Student: How can a binder grip a helical surface that mixes greasy patches with charged and amide side chains, which give up water only at a cost? The target is a Pseudomonas ketopantoate reductase C-terminal domain-containing protein, and the binder is a nanobody, numbered sequentially along its chain.

Target: MTQDIAGSQRHPPSNFAKTPIDEMGLPPHLLNELQVQLDKIHTDATHEMLVHDLIYAKGLLRGLEVGKVLPTSQCLNLLELIENAYVNRDAQLRHGTV

Starting nanobody: QVQLVESGGRLVQTGGSLRLSCAASGDTSRIFLTGWFRQAPGKEREFVAAIGRNLGSTYYADSVAGRFTISRDNAKNTVALQMNSLKPEDTAIYYCAAYAPNGLLPPLQYWGQGTQVTVSS

Structure prediction before any mutation:
């Protein structure tokens, strides 16, 4: 969903512009970085780019978890957000590529 | 492994309502997203709706937003799609899909066999 991007409403309904991540109480620079990664996933133009960005985001999150930067419960919620973003974008790309 | 069984597809009149159900069995504790796709004859399979397990976020295709509602019953381990204001263009085989983590790789996908929905004029 791209309601924040004028004139381009081609997606299944989503929470891309106002994601739950804003309300998770993350330190500002982590919030910024994770939002950047989610934005990449939401806008990837090809399946190949999407898979690359998915793996990168999950690797980043794994590092935050291993480094104990974030509690495990938060990491699980972020993982769900990242995975959902992938599934949503993958569905959009498959619909648009035929 | 995860098995998905859809039910509830049938013939209905334009303007009618129908409720589909998807029952999941097997190792369902790993599923993070469950949803519905549909495929009309001669067309590609398209996304309809999905619901997240932990956060409960819902997602809808623009073509069904406001008319369809997805919900989850944790006690029954089922996901339902309430379809209102049905149109002939909603005619399709509706497939349940579920997704589970696969390490750093794209999620594993599981599909049901589908249930036919036919909307007559």
């Amino acid at each position: 969903m791209t309601q924040d991007i004028a004139g381009s409403q081609r997606h299944p309904p989503s929470n891309f512009a106002k994601t739950p991540i804003d309300e998770m109480g993350l330190p500002p620079h982590l919030l910024n970085e994770l939002q950047v990664q989610l934005d990449k996933i939401h806008t990837d133009a090809t399946h190949e780019m999407l898979v690359h960005d998915l793996i990168y985001a999950k690797g980043l999150l794994r590092g935050l978890e291993v480094g104990k930067v974030l509690p495990t419960s938060q990491c699980l919620n972020l993982l769900e957000l990242i995975e959902n973003a992938y599934v949503n974008r993958d569905a959009q790309l498959r619909h648009g590529t035929v | 492994q995860v098995q998905l069984v859809e039910s509830g597809g049938r013939l209905v009149q334009t303007g009618g309502s129908l409720r589909l159900s998807c029952a999941a069995s097997g190792d369902t504790s790993r599923i993070f997203l469950t949803g519905w796709f549909r495929q009309a004859p001669g067309k590609e399979r398209e996304f309809v709706a999905a619901i997240g397990r932990n956060l409960g976020s819902t997602y809808y295709a623009d073509s069904v937003a406001g008319r369809f509602t997805i919900s989850r019953d944790n006690a029954k381990n089922t996901v339902a799609l309430q379809m209102n204001s049905l149109k002939p263009e909603d005619t399709a085989i509706y497939y349940c899909a579920a997704y589970a983590p696969n390490g750093l790789l794209p999620p594993l996908q599981y599909w049901g066999q589908g249930t036919q929905v036919t909307v007559s004029s």

Tutor: It needs to cover the greasy parts and give buried polar groups new partners. All structures and binding effects here are model predictions, not experimental findings. Each mutant is made from the template, the best design so far, and compared with it.

Student: The first mutant changes binder leucine 33 to lysine, serine 57 to asparagine and leucine 104 to phenylalanine. Leu33 rests on target Val87, Leu104 on target Lys58, and Ser57 has no steady partner.

Tutor: Predicted affinity decreases, so the template stays. Lys33 hydrogen-bonds to target Asn88, and Phe104 spreads over Lys58, Gly59 and Arg62. But the nanobody shifts, losing binder Tyr59's bond to target Asn84 and Pro106's contact with target Val51. No single replacement can be blamed.

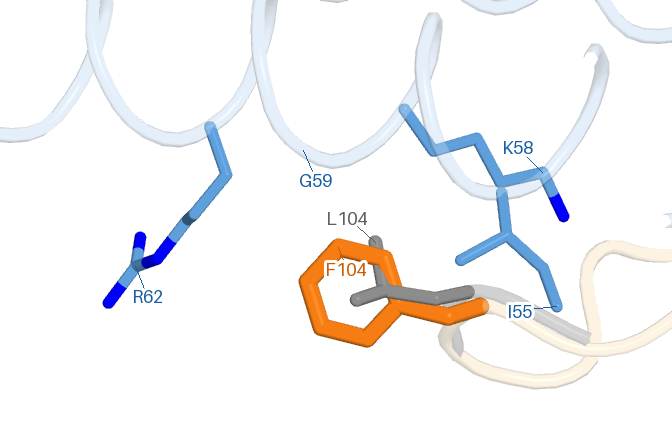
Leucine 104 to phenylalanine, with the old side chain gray, the new one orange, and target Ile55, Lys58, Gly59 and Arg62 blue. Each close-up shows one of several predicted models, with close polar atoms joined by dashes; the text counts only contacts that most of the models share.

Student: What about glycine 52 to leucine, serine 57 to asparagine, asparagine 102 to leucine and leucine 105 to glycine? Gly52 grazes target Glu80, Leu105's backbone bonds to target Lys58, and the others lack steady contacts.

Tutor: Predicted affinity increases, and this becomes the template. Leu52 lies against target Glu80 and Asn84, perhaps filling space that glycine leaves empty. Gly105 keeps the backbone bond, while Asn57 and Leu102 only brush the target. The credit belongs to the set.

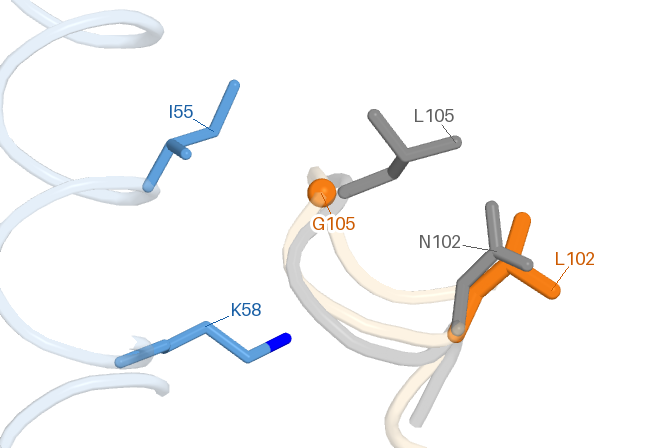
Leucine 105 to glycine and asparagine 102 to leucine, near target Ile55 and Lys58.

Student: And leucine 33 to lysine alone, where leucine still touches target Val87?

Tutor: This time predicted affinity increases, and Lys33 is carried forward. It hydrogen-bonds to target Asn84 and Asn88, whose amide oxygens probably suit its amine. A replacement from a losing combination can help in another setting.

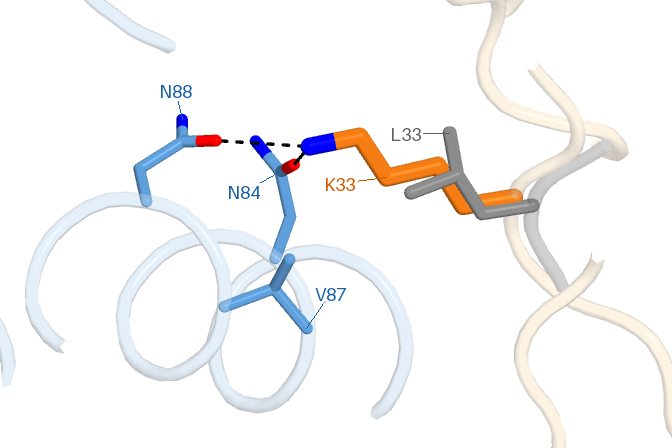
Leucine 33 to lysine, with target Asn84, Val87 and Asn88.

Student: Next come arginine 53 to tyrosine, proline 101 to lysine and glycine 105 to leucine. Arg53 skims target Glu80, Pro101 skims Leu79 and Glu83, and Gly105 has its backbone bond to Lys58.

Tutor: An increase in predicted affinity makes this the template. Tyr53's backbone bonds to target Glu80, and Leu105 keeps the bond to Lys58. Lys101 lies along target Leu79 and Glu83, plausibly offering carbon to one and positive charge to the other. Some contacts elsewhere are lost, and the individual contributions are unresolved.

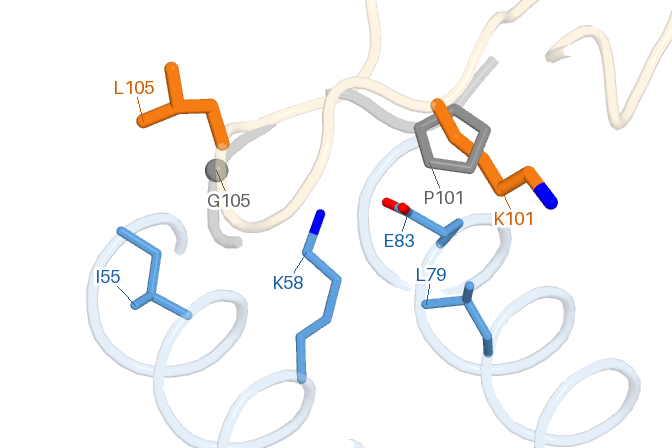
Glycine 105 to leucine and proline 101 to lysine, with target Ile55, Lys58, Leu79 and Glu83.

Student: Binder Phe32 lies on target Glu80 and Glu83. What does phenylalanine 32 to leucine do?

Tutor: Predicted affinity decreases sharply, and no reliable binding arrangement emerges. A flat ring may cover the glutamates' carbon stems better than a branched chain.

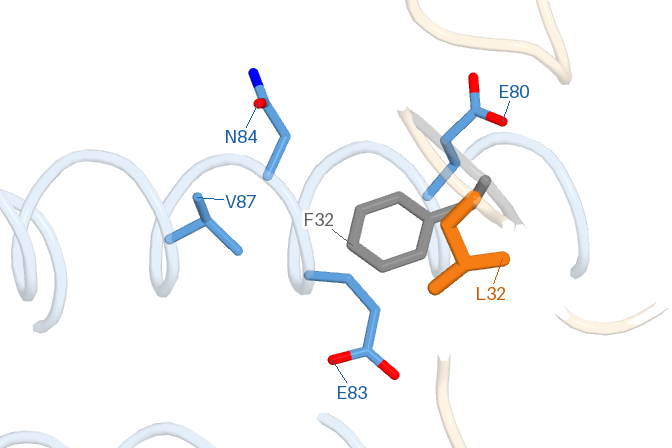
Phenylalanine 32 to leucine, overlaid on the template's pose beside target Glu80 and Glu83.

Student: Suppose phenylalanine 32 to leucine comes with leucine 52 to tyrosine and glutamine 109 to lysine. Phe32 and Leu52 flank target Glu80, while Gln109 has no steady contact.

Tutor: Again there is a large decrease in predicted affinity, with no dependable pose. Losing Phe32 could account for it alone.

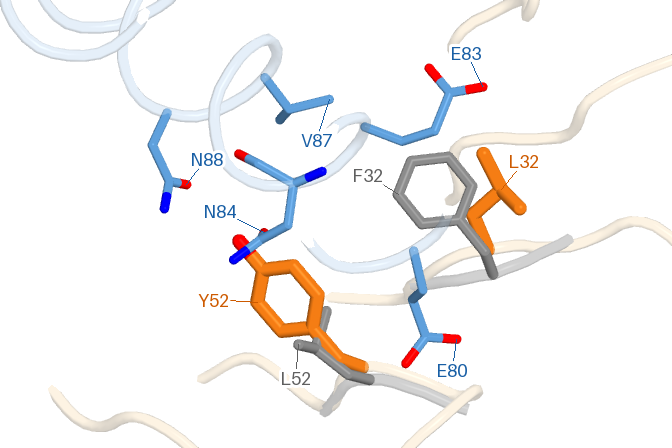
Leucine 52 to tyrosine and phenylalanine 32 to leucine, overlaid on the template's pose near target Glu80, Glu83 and Asn84.

Student: How about tyrosine 53 to asparagine, asparagine 54 to glycine and tyrosine 99 to histidine? The first two bond to target Glu80 through their backbones, and Tyr99 covers target Val87.

Tutor: Predicted affinity decreases greatly, and the nanobody's placement is uncertain. Glycine might loosen the loop holding Glu80, but the cause isn't isolated.

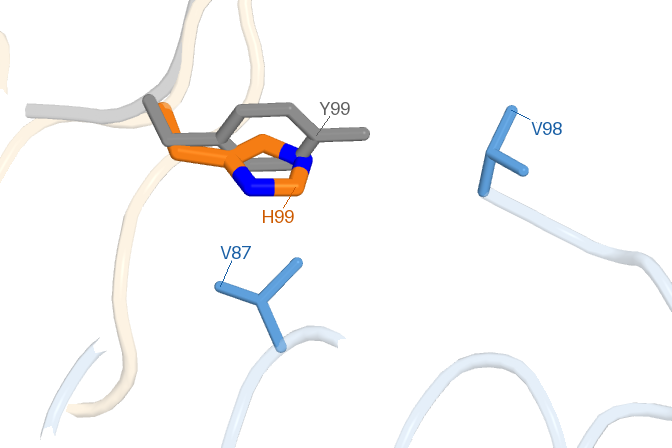
Tyrosine 99 to histidine, overlaid on the template's pose near target Val87 and Val98.

Student: Take lysine 33 to leucine, leucine 52 to glycine and tyrosine 53 to lysine. The old residues engage target Asn84, Asn88 and Glu80.

Tutor: The decrease in predicted affinity is large. Leu33 returns to target Val87 without the hydrogen bonds, and Gly52 and Lys53 hardly reach Glu80. A nearby opposite charge apparently doesn't make up for the lost fit.

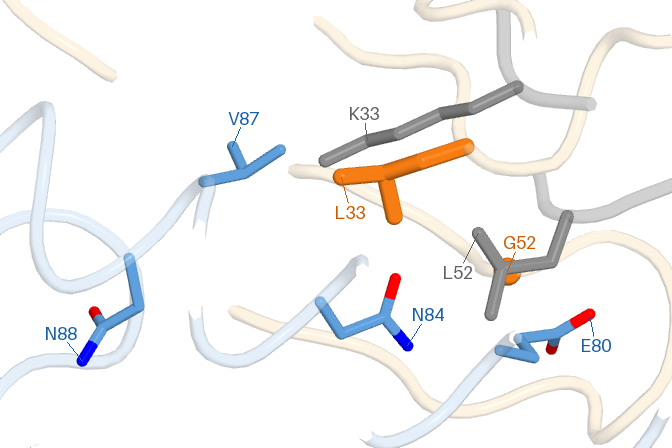
Lysine 33 to leucine and leucine 52 to glycine, with target Glu80, Asn84, Val87 and Asn88.

Student: What of leucine 52 to tyrosine by itself, against target Glu80 and Asn84?

Tutor: Predicted affinity decreases steeply, leaving no credible pose. The ring is probably too large for that space.

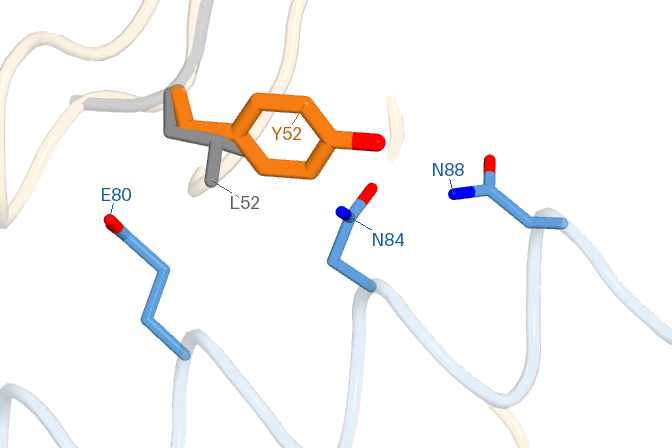
Leucine 52 to tyrosine, overlaid on the template's pose near target Glu80, Asn84 and Asn88.

Student: And leucine 52 to lysine, asparagine 54 to glutamine and tyrosine 99 to valine? Leu52 and Asn54 touch target Glu80, and Tyr99 touches Val87.

Tutor: This brings a large decrease in predicted affinity. Without a trustworthy structure, the three effects can't be separated.

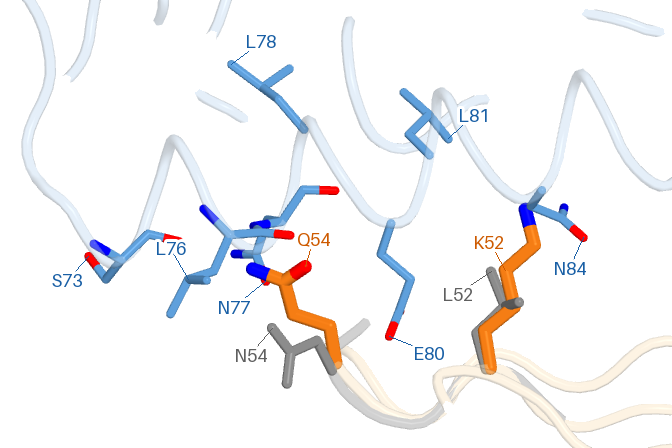
Leucine 52 to lysine and asparagine 54 to glutamine, overlaid on the template's pose near target Asn77, Glu80 and Asn84.

Student: Consider leucine 52 to phenylalanine, leucine 55 to tryptophan and tyrosine 99 to histidine. Leu55 sits on target Asn77 and Leu81 and bonds to Glu80 by its backbone; the others meet Glu80, Asn84 and Val87.

Tutor: Predicted affinity decreases markedly, and no convincing complex forms. Two bigger rings may crowd the helix, though His99 could also contribute.

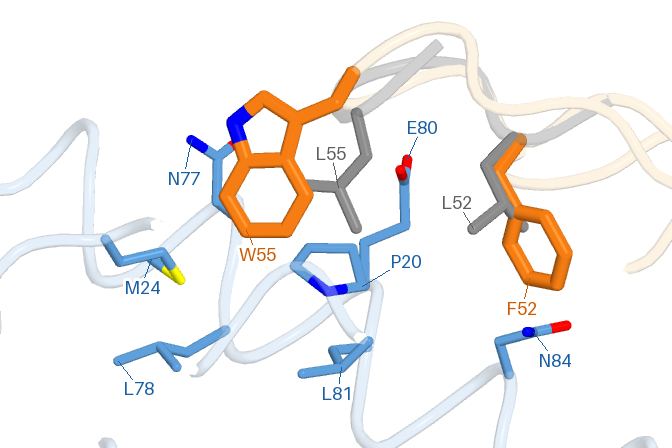
Leucine 55 to tryptophan and leucine 52 to phenylalanine, overlaid on the template's pose near target Asn77, Glu80, Leu81 and Asn84.

Student: Then leucine 52 to glycine alone, removing the side chain beside target Glu80 and Asn84?

Tutor: Predicted affinity decreases heavily. Gly52 makes no lasting contact, and the nanobody shifts. Given the tyrosine result, this space seems to need filling without overfilling.

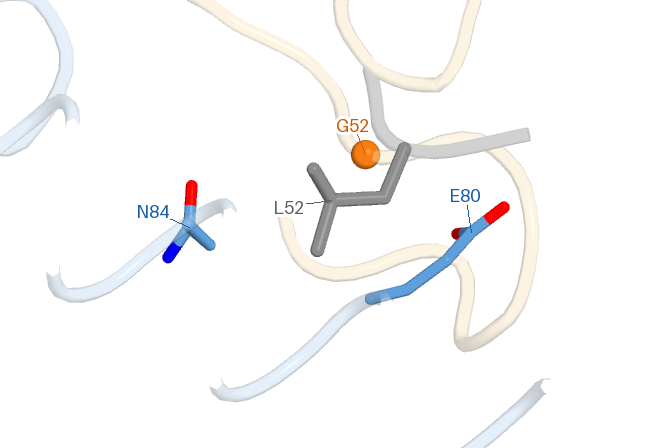
Leucine 52 to glycine, with target Glu80 and Asn84.

Student: Now lysine 33 to leucine, tyrosine 53 to lysine, glycine 103 to proline and glutamine 109 to glutamate. Lys33 bonds to target Asn84 and Asn88, the backbones of Tyr53 and Gly103 bond to Glu80 and Lys58 respectively, and Gln109 is free.

Tutor: Predicted affinity shows a large decrease. Glu109 gains a salt bridge to target Arg94, and binder Leu102 a backbone bond to Lys58. But positions 33, 53 and 103 all lose their hydrogen bonds, which likely outweighs those gains.

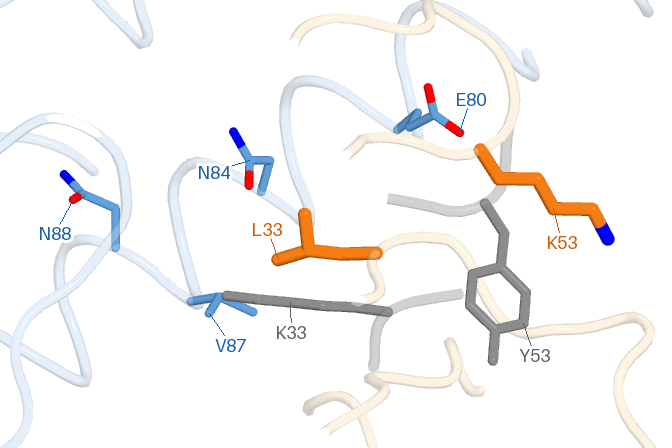
Lysine 33 to leucine and tyrosine 53 to lysine, with target Glu80, Asn84, Val87 and Asn88.

Student: What about leucine 52 to glycine, tyrosine 53 to arginine and proline 107 to glycine? The first two contact target Glu80, and Pro107 leans on target Tyr86.

Tutor: Predicted affinity decreases sharply, with no settled pose. Gly52 is already costly alone, so this says little about Pro107.

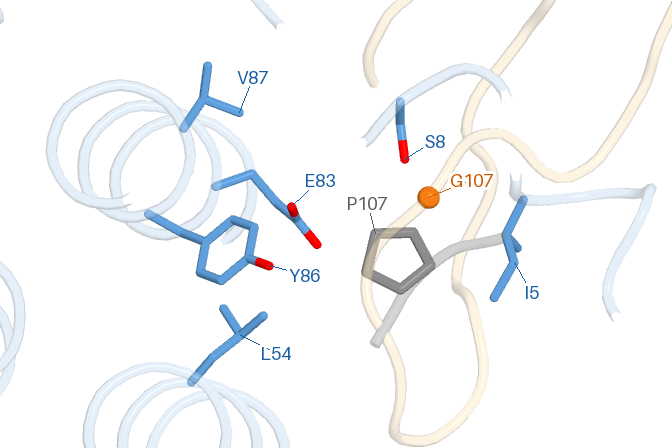
Proline 107 to glycine, near target Leu54, Glu83, Tyr86 and Val87.

Student: And only tyrosine 99 to histidine, over target Val87?

Tutor: A large decrease in predicted affinity follows. His99 still touches Val87, but the nanobody moves, and Lys33 and Lys101 lose packing on target Asn84 and Leu79. The larger ring may brace the whole arrangement.

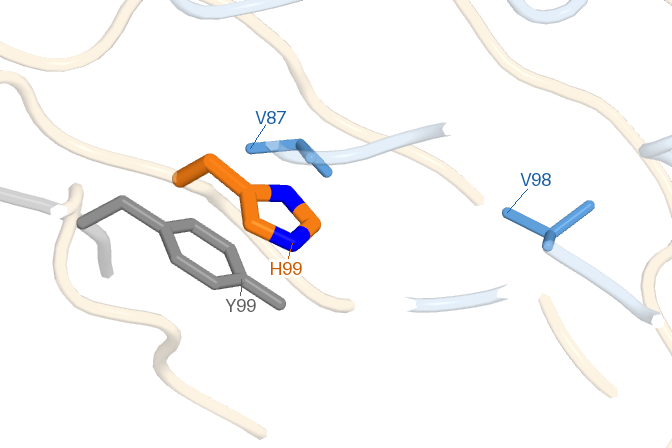
Tyrosine 99 to histidine, with target Val87 and Val98.

Student: Take leucine 52 to histidine, asparagine 54 to arginine and leucine 105 to glutamine. Leu52 meets target Glu80 and Asn84, Asn54 holds Glu80, and Leu105's backbone holds Lys58.

Tutor: Predicted affinity decreases greatly, despite new hydrogen bonds from His52 to target Asn84 and from Arg54 to target Ser73 and Asn77. Gln105 keeps its backbone bond. Binder Phe32 and Tyr53 both lose their hold on Glu80, which may matter more.

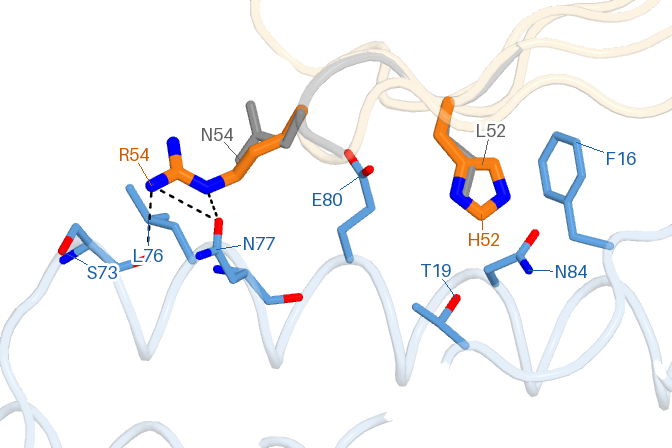
Asparagine 54 to arginine and leucine 52 to histidine, with the template overlaid on the new pose near target Ser73, Asn77, Glu80 and Asn84.

Student: How does phenylalanine 32 to isoleucine fare on target Glu80 and Glu83?

Tutor: As with leucine, predicted affinity decreases steeply and the pose is unreliable. Greasiness alone seems insufficient here.

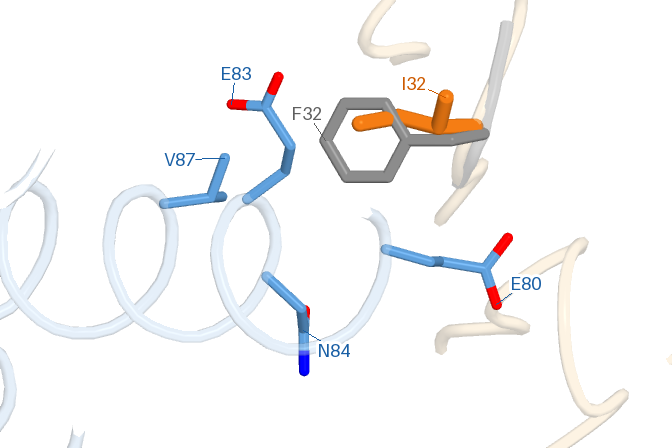
Phenylalanine 32 to isoleucine, overlaid on the template's pose beside target Glu80 and Glu83.

Student: And lysine 101 to arginine, where lysine lies along target Leu79 and Glu83?

Tutor: Predicted affinity is essentially unchanged, so the template keeps lysine. Arginine makes the same contacts, probably because it too is long and positive.

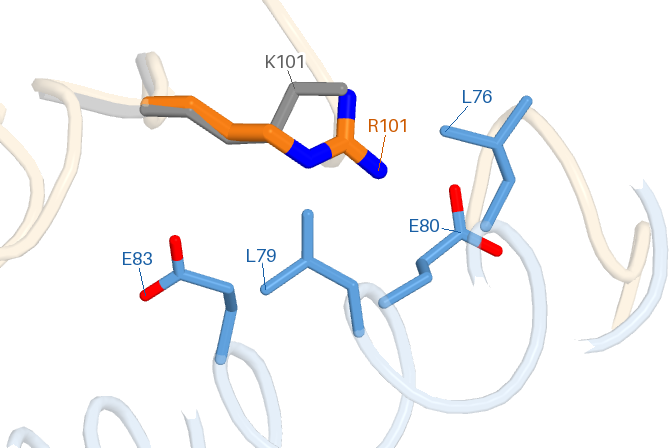
Lysine 101 to arginine, with target Leu79 and Glu83.

Student: What about leucine 52 to phenylalanine, tyrosine 59 to methionine, tyrosine 99 to asparagine and proline 106 to leucine? Leu52 and, faintly, Tyr59 touch target Asn84, Tyr99 covers Val87, and Pro106 nestles among Val51, Leu54 and Tyr86.

Tutor: Predicted affinity decreases greatly, with no believable pose. Positions 52 and 99 are both sensitive, so the other replacements can't be judged.

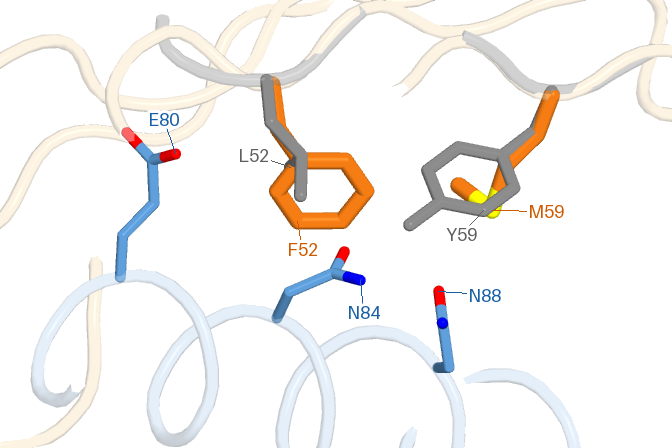
Tyrosine 59 to methionine and leucine 52 to phenylalanine, overlaid on the template's pose near target Glu80, Asn84 and Asn88.

Student: Which design is best overall?

Tutor: The fourth mutant, which adds Lys33, Leu52, Tyr53, Asn57, Lys101 and Leu102 to the start. Its modelled interface is confident and its predicted affinity far higher.

Final nanobody: QVQLVESGGRLVQTGGSLRLSCAASGDTSRIFKTGWFRQAPGKEREFVAAILYNLGNTYYADSVAGRFTISRDNAKNTVALQMNSLKPEDTAIYYCAAYAKLGLLPPLQYWGQGTQVTVSS

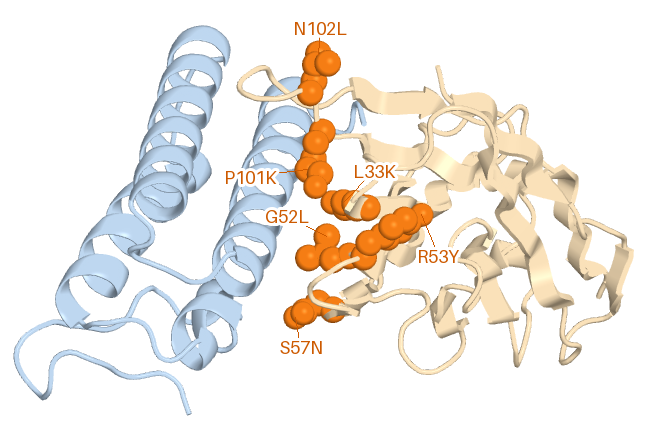
The final complex, with the target pale blue, the binder pale orange, and side chains that differ from the start as orange spheres.

Student: So what does this target want?

Tutor: The predictions favor a close fit along the target helix from Glu80 to Asn88. On the binder, that means an aromatic ring at 32, lysine at 33 for the two asparagines, medium-sized leucine at 52, and tyrosine at 99 over Val87. Either lysine or arginine suits 101.

The backbone of binder residues 53 to 55 holds target Glu80, and that of 103 and 105 holds Lys58. Pro106 and Pro107 cover the patch around target Tyr86, although neither is tested alone.

The predictions argue against branched chains at 32, glycine or a bulky ring at 52, histidine at 99, and new polar contacts gained at the expense of this central fit.